Design review of a minibinder against CheW

The site on CheW, a purine-binding chemotaxis protein from Halobacteroidaceae, mixes exposed isoleucines and valines with glutamates, arginines and a lysine, mostly on strands. A binder has to cover the nonpolar side chains while leaving the nearby charges either paired or open to water.

Target sequence: MGTMNQFIVFKLASEEFGVEINKVQEILKPQPVTKLPQAAGFIEGITNLRGDIITIIDLRKRLDFPLNDQGEDRILVVKINDIDVGFVVDDASEVIRIEEEQIAAPKKGIAGIKTEYLEGIAKLKERLIIILDLDKILSTEDQIKIEEIAENHQ

Starting binder, 91 residues: SNNPFERGDPKTKEKMISKIRELPEEDQLGFLEQALLFLIEDIDDEKLKDKLRKILKLVREAQKRPGDKELKRKVLDEAAGVRGDIKKALQ

This is the structural model for those sequences.
């Protein structure tokens, strides 16, 4: 019960984002990525995670945020429709508890992000945390391509 | 002000596991979940990481069955059993 309200806070540029902790399978330090030159620009490539091929998506590129060259990148491994996908973010070092009454439904986009990509907006005392729906950031076509990539490189 | 579970403070994560039963019962599994997730990132010993991944799965199973107090007790005992390994790995 209480753990369903925990969110991993991550950053893209100067904005704070949240994802439910139960959707995150693992957090990875930066690691080598095998580039796929014909893939969409936000697909960094693939990596081998304990025998499984994981597609790596740069969330900053997917959402049109500036790239951070501070060297603090992390990869959030998230399960999307039974496929593990790695999302590169600027920072993922905090977990906070956000109660449902602190989460407002998005009425319009924020930080240049379409409302369809948002689960909600959490307004905390001195923070605003954008809760992303990572399932919706990837179109059905994108998810099919990612699944094919993982299958073809097994 | 920094969260004590931030990436650069793995000894605090180990200490929180040792004090898990001092937390309110409704918070214990949630704290263990986040501590394990970040420790798995910070530890280089793959055999120990595999143990922690198994415990994390048990934590998440127990969260889905909040009335199963024996499962919760088993999970907390498993976490206590690996504290020494975690402490050694962080030195």
């Amino acid at each position: 019960m209480g753990t369903m309200n925990q969110f991993i806070v991550f950053k893209l540029a100067s904005e704070e984002f949240g994802v439910e902790i139960n959707k995150v399978q693992e957090i990875l330090k930066p690691q080598p990525v095998t580039k796929l030159p014909q893939a969409a620009g936000f697909i960094e490539g693939i990596t081998n995670l304990r025998g499984d091929i994981i597609t790596i998506i740069d969330l900053r590129k997917r959402l049109d945020f500036p790239l951070n060259d501070q060297g603090e990148d992390r990869i959030l491994v998230v399960k999307i429709n039974d496929i593990d996908v790695g999302f590169v973010v600027d920072d993922a070092s905090e977990v906070i508890r956000i109660e449902e009454e602190q989460i407002a439904a998005p009425k319009k986009g924020i930080a240049g992000i379409k409302t369809e990509y948002l689960e909600g907006i959490a307004k905390l005392k001195e923070r605003l945390i954008i809760i992303l729906d990572l399932d919706k950031i990837l179109s059905t076509e994108d998810q099919i391509k990612i699944e094919e990539i993982a299958e073809n490189h097994q | 002000s920094n969260n004590p579970f931030e990436r650069g403070d793995p000894k605090t994560k180990e200490k929180m596991i040792s004090k898990i039963r001092e937390l309110p019962e409704e918070d214990q599994l949630g704290f263990l979940e986040q501590a394990l997730l970040f420790l798995i990132e910070d530890i280089d010993d793959e055999k120990l990481k595999d143990k922690l991944r198994k415990i994390l799965k048990l934590v998440r199973e127990a969260q889905k069955r909040p009335g199963d107090k024996e499962l919760k007790r088993k999970v907390l005992d498993e976490a206590a059993g690996v504290r020494g390994d975690i402490k050694k790995a962080l030195q």

Every structure and binding outcome described here is computed rather than measured. At the start, the binder's helix 2 lies across target I21, I27 and V95, while helix 3 reaches target E26 and the backbone of I21 and V24. All substitutions are in the binder.

Design 1. R7E changes a loop arginine near the like charge of target R74, and E41N changes a helix 2 glutamate that pairs with R74 and touches target I27 and K29. Predicted binding is about the same, so the starting design stays. Binder E7 has no steady contact, N41 touches only K29, and I40 leaves target E26. Either the salt bridge matters little, or removing the repulsion offsets its loss.

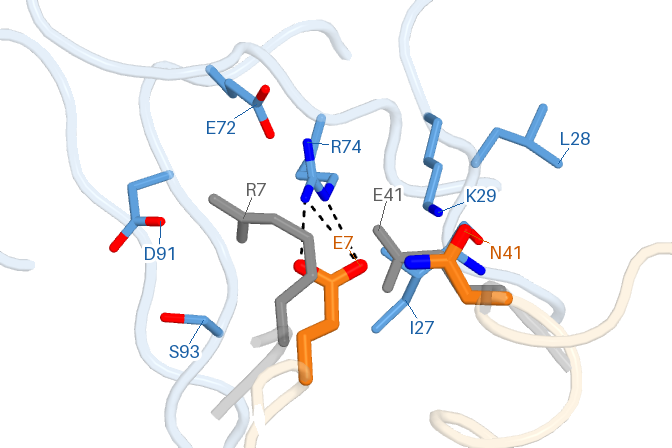
E41N and R7E, with old side chains in gray, new ones in orange, and target residues including I27, K29 and R74 in blue. Dashes in these pictures mark polar contacts in a single prediction; a bond that most other predictions lack is treated as absent in the text.

Design 2. E33Q and Q34E move a negative charge one step along helix 2, where E33 rests against target I21 and Q34 touches target V95 and hydrogen-bonds to Q6. The swap is predicted to strengthen binding and becomes the best design so far. In a shifted pose, Q33 keeps I21 and adds a hydrogen bond to target N22, while E34 stays on V95. The new bond or the relocated charge may help, but their effects cannot be separated.

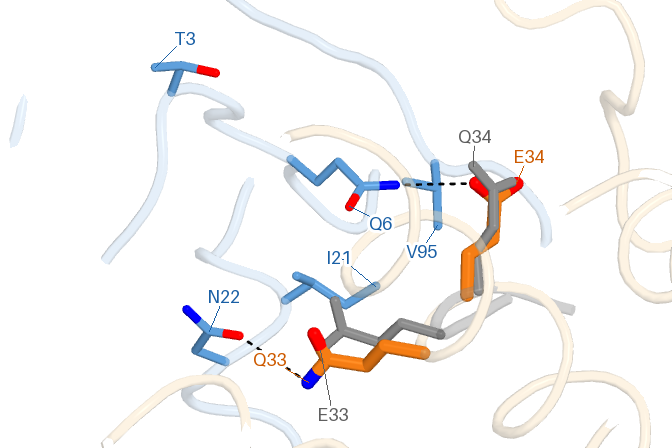
Q34E and E33Q with target Q6, I21, N22 and V95.

Design 3. E34L replaces the glutamate on target V95, and R53L replaces a helix 3 arginine that pairs with target E26 and lies against R50. Together they are predicted to weaken binding greatly, and neither is kept. No reliable binding pose emerges. Leucine cannot form the salt bridge to E26, which is one plausible cause.

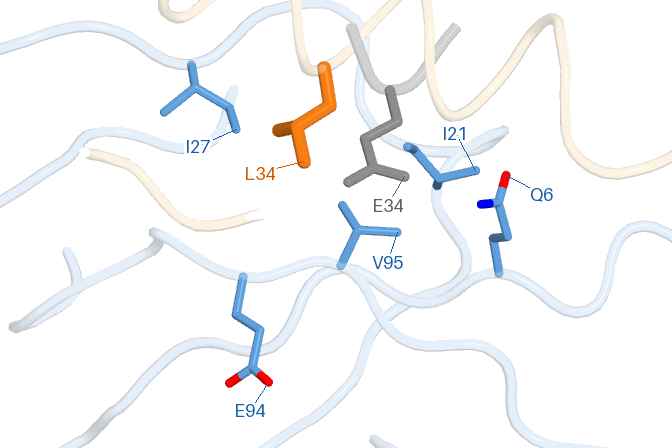
E34L with target Q6, I21 and V95.

Design 4. E26Y and D42Y put tyrosines on helix 2 in place of acids that only graze target M4 and K29, respectively. Predicted binding weakens sharply, and the pair is dropped. The binder cannot be placed with confidence, and such slight original contacts do not explain why.

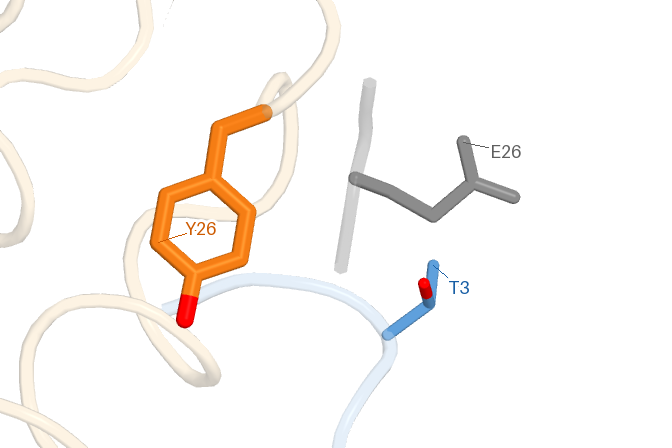
E26Y laid onto the earlier design's pose, with target T3.

Design 5. L23I, in a loop, and R83L, in helix 4, change residues with no steady target contact. This design is predicted to strengthen binding, and both substitutions carry forward. Neither new residue makes a lasting contact, and binder R60 loses a contact with target Q25 gained in design 2. The interface does not explain the gain; an effect on the binder's own fold is possible.

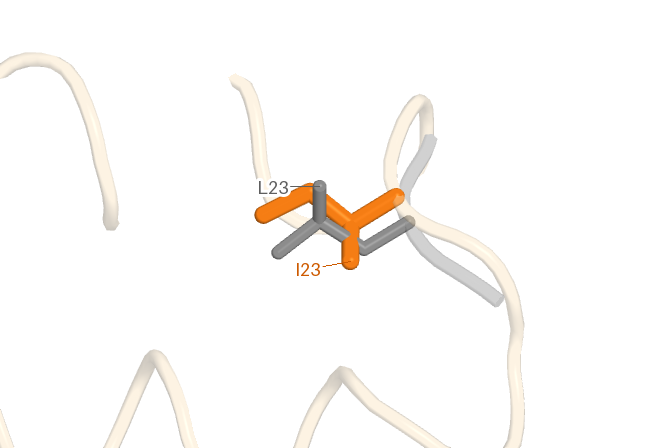
L23I, with no target residue close enough to draw.

Design 6. E34I removes a glutamate that now pairs with target R97 and hydrogen-bonds to Q6 as well as touching V95. R60I removes the helix 3 arginine that hydrogen-bonds to the backbone of target I21 and V24. The prediction is much weaker binding, so both are discarded. Binder I34 touches target I21 and V95, and I60 touches target Q25. These nonpolar contacts apparently cannot replace the lost polar bonds.

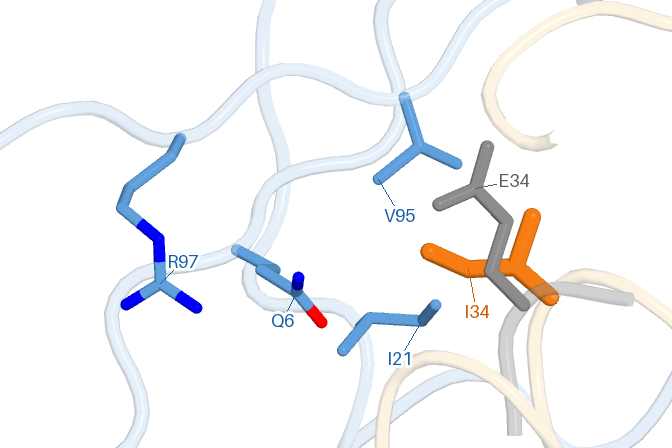
E34I with target Q6, I21, V95 and R97.

Design 7. R7E changes the loop arginine, now against target E94, and Q33V replaces the glutamine that touches target I21 and bonds to N22. They are predicted to weaken binding and are not retained. V33 keeps I21 without the hydrogen bond, E7 finds no steady partner, and binder E41 leaves target K29. The lost bond or an acid placed near E94 could be responsible.

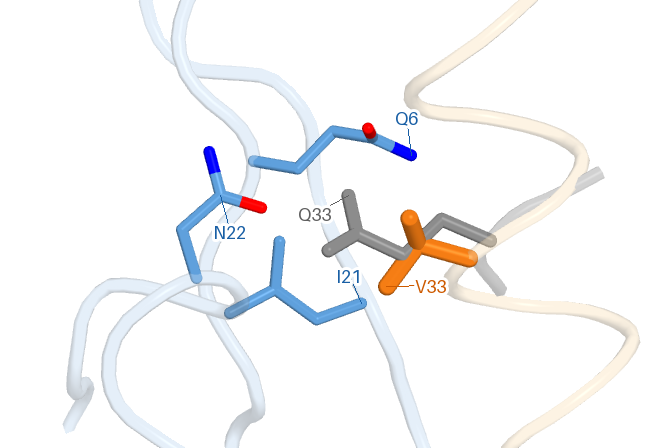
Q33V with target Q6, I21 and N22.

Design 8. G30D adds a side chain where the helix 2 backbone hydrogen-bonds to target Q6, while R53G removes the one meeting target E26 and R50. Binding is predicted to weaken greatly, leaving the best design so far unchanged. D30 touches Q6 and pairs with target R97, but the backbone bond is gone and G53 has no steady contact. The new salt bridge seems not to cover these losses, and glycine may also loosen helix 3.

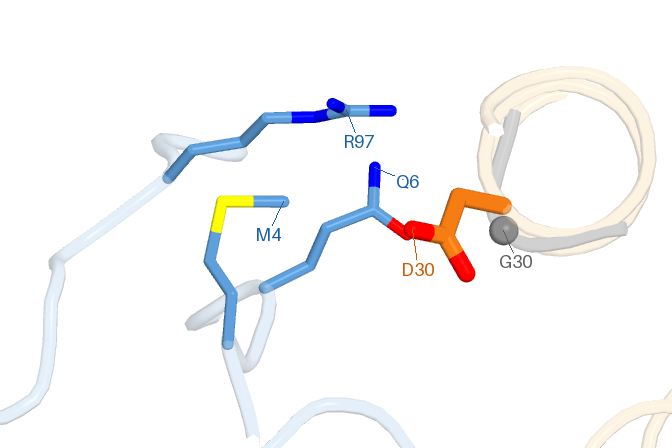
G30D with target M4, Q6 and R97.

Design 9. Q33P changes the glutamine on target I21 and N22, and L37M changes the helix 2 leucine lying across target I21, E26 and I27. Predicted binding is far weaker, and neither carries forward. The complex has no dependable pose. Proline lacks the backbone hydrogen that a helix needs and probably distorts helix 2, though methionine may contribute.

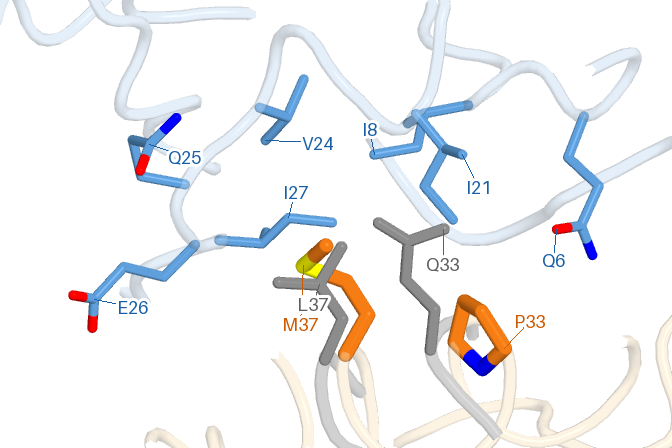
L37M and Q33P with target I21, E26 and I27.

Design 10. F31I replaces a helix 2 ring resting on target R97, and E34F replaces the glutamate that meets target Q6, V95 and R97. The pair is predicted to weaken binding severely and is set aside. The pose shifts: I31 only brushes Q6 and V95, while F34 lies along target S93, E94 and V95. Binder L37 loses target I21 and F38 loses V95, suggesting that the new ring displaces its neighbors.

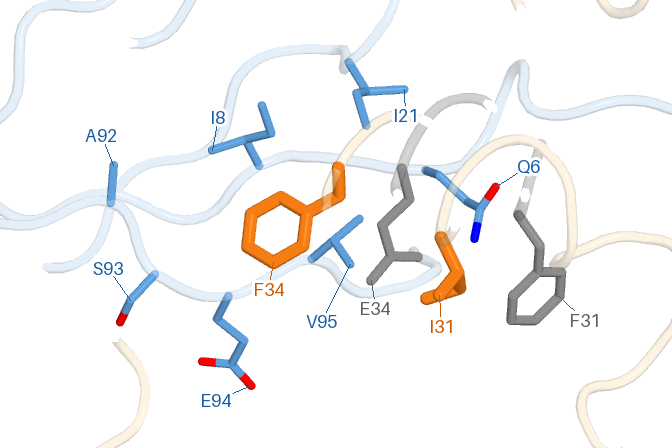
E34F and F31I with target Q6, S93, E94 and V95.

Design 11. N3E alters a loop residue that grazes target R97, and E41D shortens the acid contacting target I27, K29 and R74. Weaker binding is predicted, so neither is kept. E3 only skims target V95 and R97, while D41 keeps I27 and the R74 salt bridge but loses K29. Shorter reach may be the cost, although N3E could share the blame.

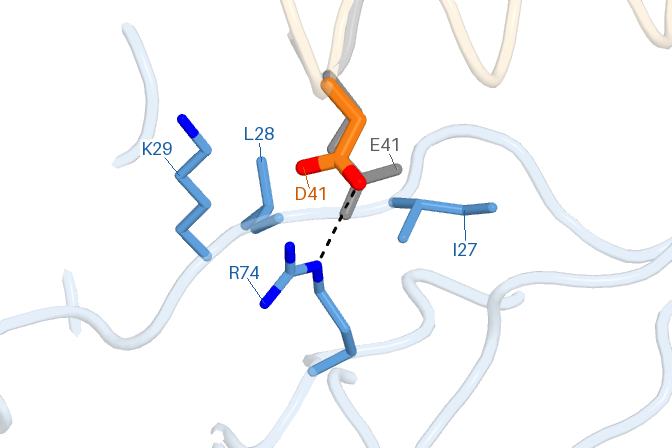
E41D with target I27, L28, K29 and R74.

Design 12. E26M and E41F remove two helix 2 acids, the first without a steady contact and the second touching target I27 and K29 and pairing with R74. The substitutions are predicted to strengthen binding, giving a new best design so far. F41 spreads over target I27, L28, K29 and R74, M26 brushes the target's first three residues, and binder E34 loses its bond to target Q6. A ring can cover the hydrocarbon stems of lysine and arginine, which may outweigh the salt bridge, but M26 may also help.

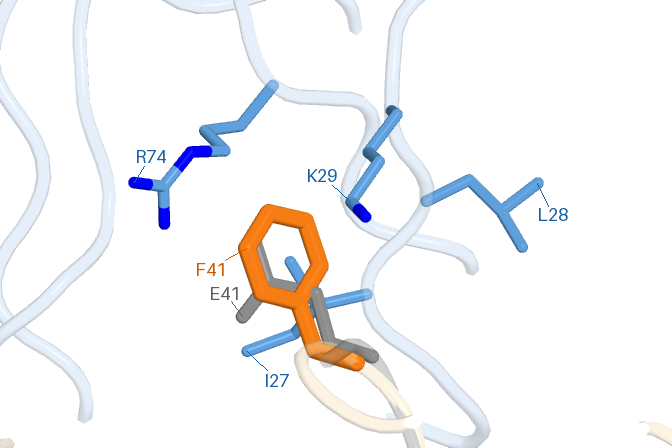
E41F with target I27, L28, K29 and R74.

Design 13. F41I replaces the ring covering target I27, L28, K29 and R74, and R53E reverses the charge beside target E26 and R50. Predicted binding weakens drastically, and both are dropped. No trustworthy pose is found. Repulsion between E53 and target E26 is a likely cause, perhaps with reduced coverage by I41.

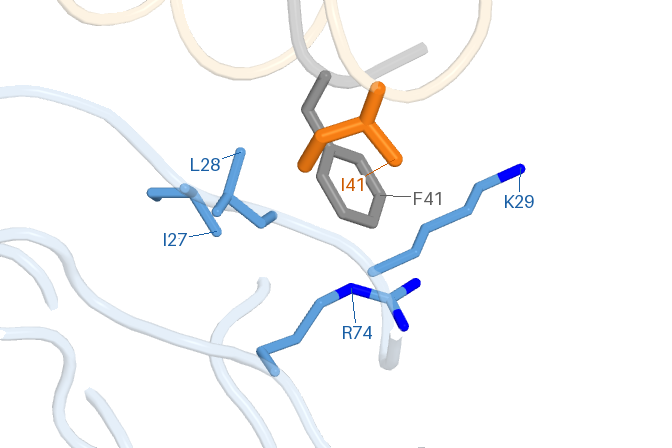
F41I with target I27, L28, K29 and R74.

Design 14. Q33G removes a side chain that now touches only target I21, and R60L replaces the arginine bonded to the backbone of target I21 and V24. This combination is predicted to weaken binding greatly and is not kept. The binder shifts, with G33 making no steady contact and L60 touching target N22. Lost backbone bonds and a more flexible helix 2 could both contribute.

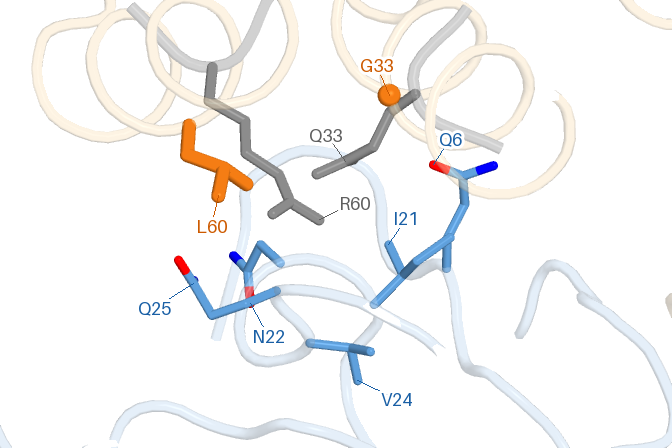
R60L and Q33G with target I21, N22, V24 and Q25.

Design 15. E34M and R53Q neutralize the residues that pair with target R97 and E26 and touch V95 and R50, respectively. Much weaker binding is predicted, and the best design so far stands. The binder's placement is uncertain. Both replacements are fairly long and flexible, which suggests that the missing charges matter.

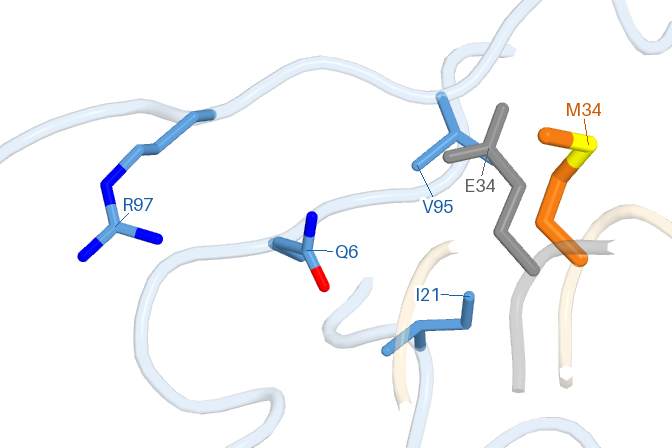
E34M with target Q6, V95 and R97.

Design 16. F38L shrinks the helix 2 ring on target I27, S93 and V95, while R60M replaces the arginine holding the backbone of target I21 and V24. They are predicted to weaken binding by a wide margin and are discarded. In a shifted pose, L38 has no steady contact, M60 touches target N22 and Q25, and binder F41 loses target L28. Leucine may be too small here, and methionine cannot donate arginine's hydrogen bonds.

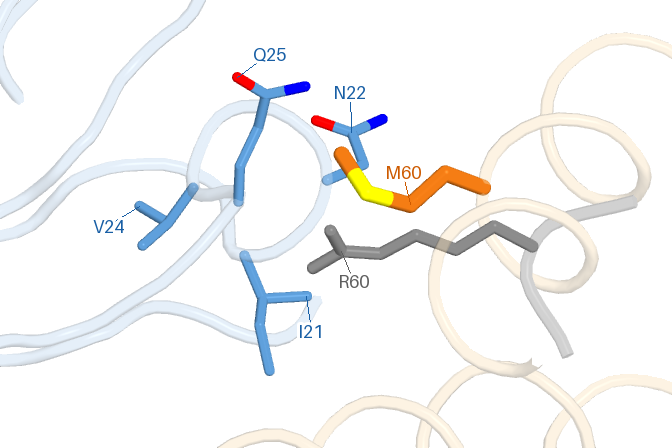
R60M with target I21, N22, V24 and Q25.

The best design overall is design 12, which carries L23I, E26M, E33Q, Q34E, E41F and R83L. It has a confidently modelled interface and is predicted to bind far more strongly than the start.

Final sequence: SNNPFERGDPKTKEKMISKIREIPEMDQLGFLQEALLFLIFDIDDEKLKDKLRKILKLVREAQKRPGDKELKRKVLDEAAGVLGDIKKALQ

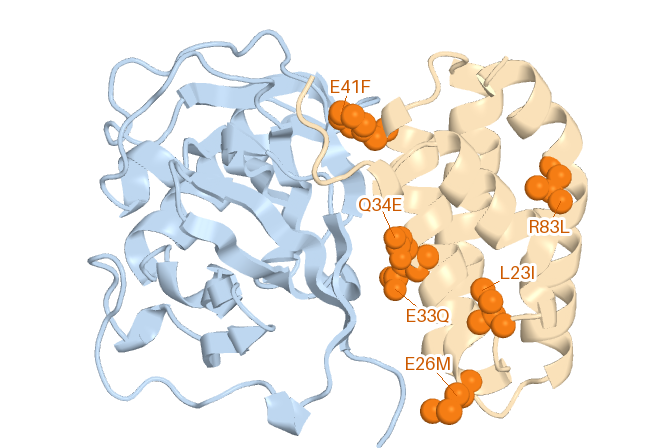
The final complex, with the target pale blue, the binder pale orange and side chains that differ from the start as orange spheres.

The predictions favor a helix with a nonpolar center: binder L37 and F38 over target I21, I27 and V95, extended by an aromatic ring at position 41 toward target L28, K29 and R74. Around it they favor specific polar partners, with glutamate at binder position 34 for target R97, arginine at 53 for target E26, and arginine at 60 for the backbone of target I21 and V24. The favored design also has glutamine at 33 against target I21 and glycine at 30, whose backbone bonds to target Q6.

Because substitutions come in pairs, each single-position preference is an inference. With that limit, the predictions argue against nonpolar residues at binder positions 34 and 60, loss of the arginine at 53, smaller side chains in place of the rings at 31, 38 and 41, and new prolines or glycines in the contacting helices.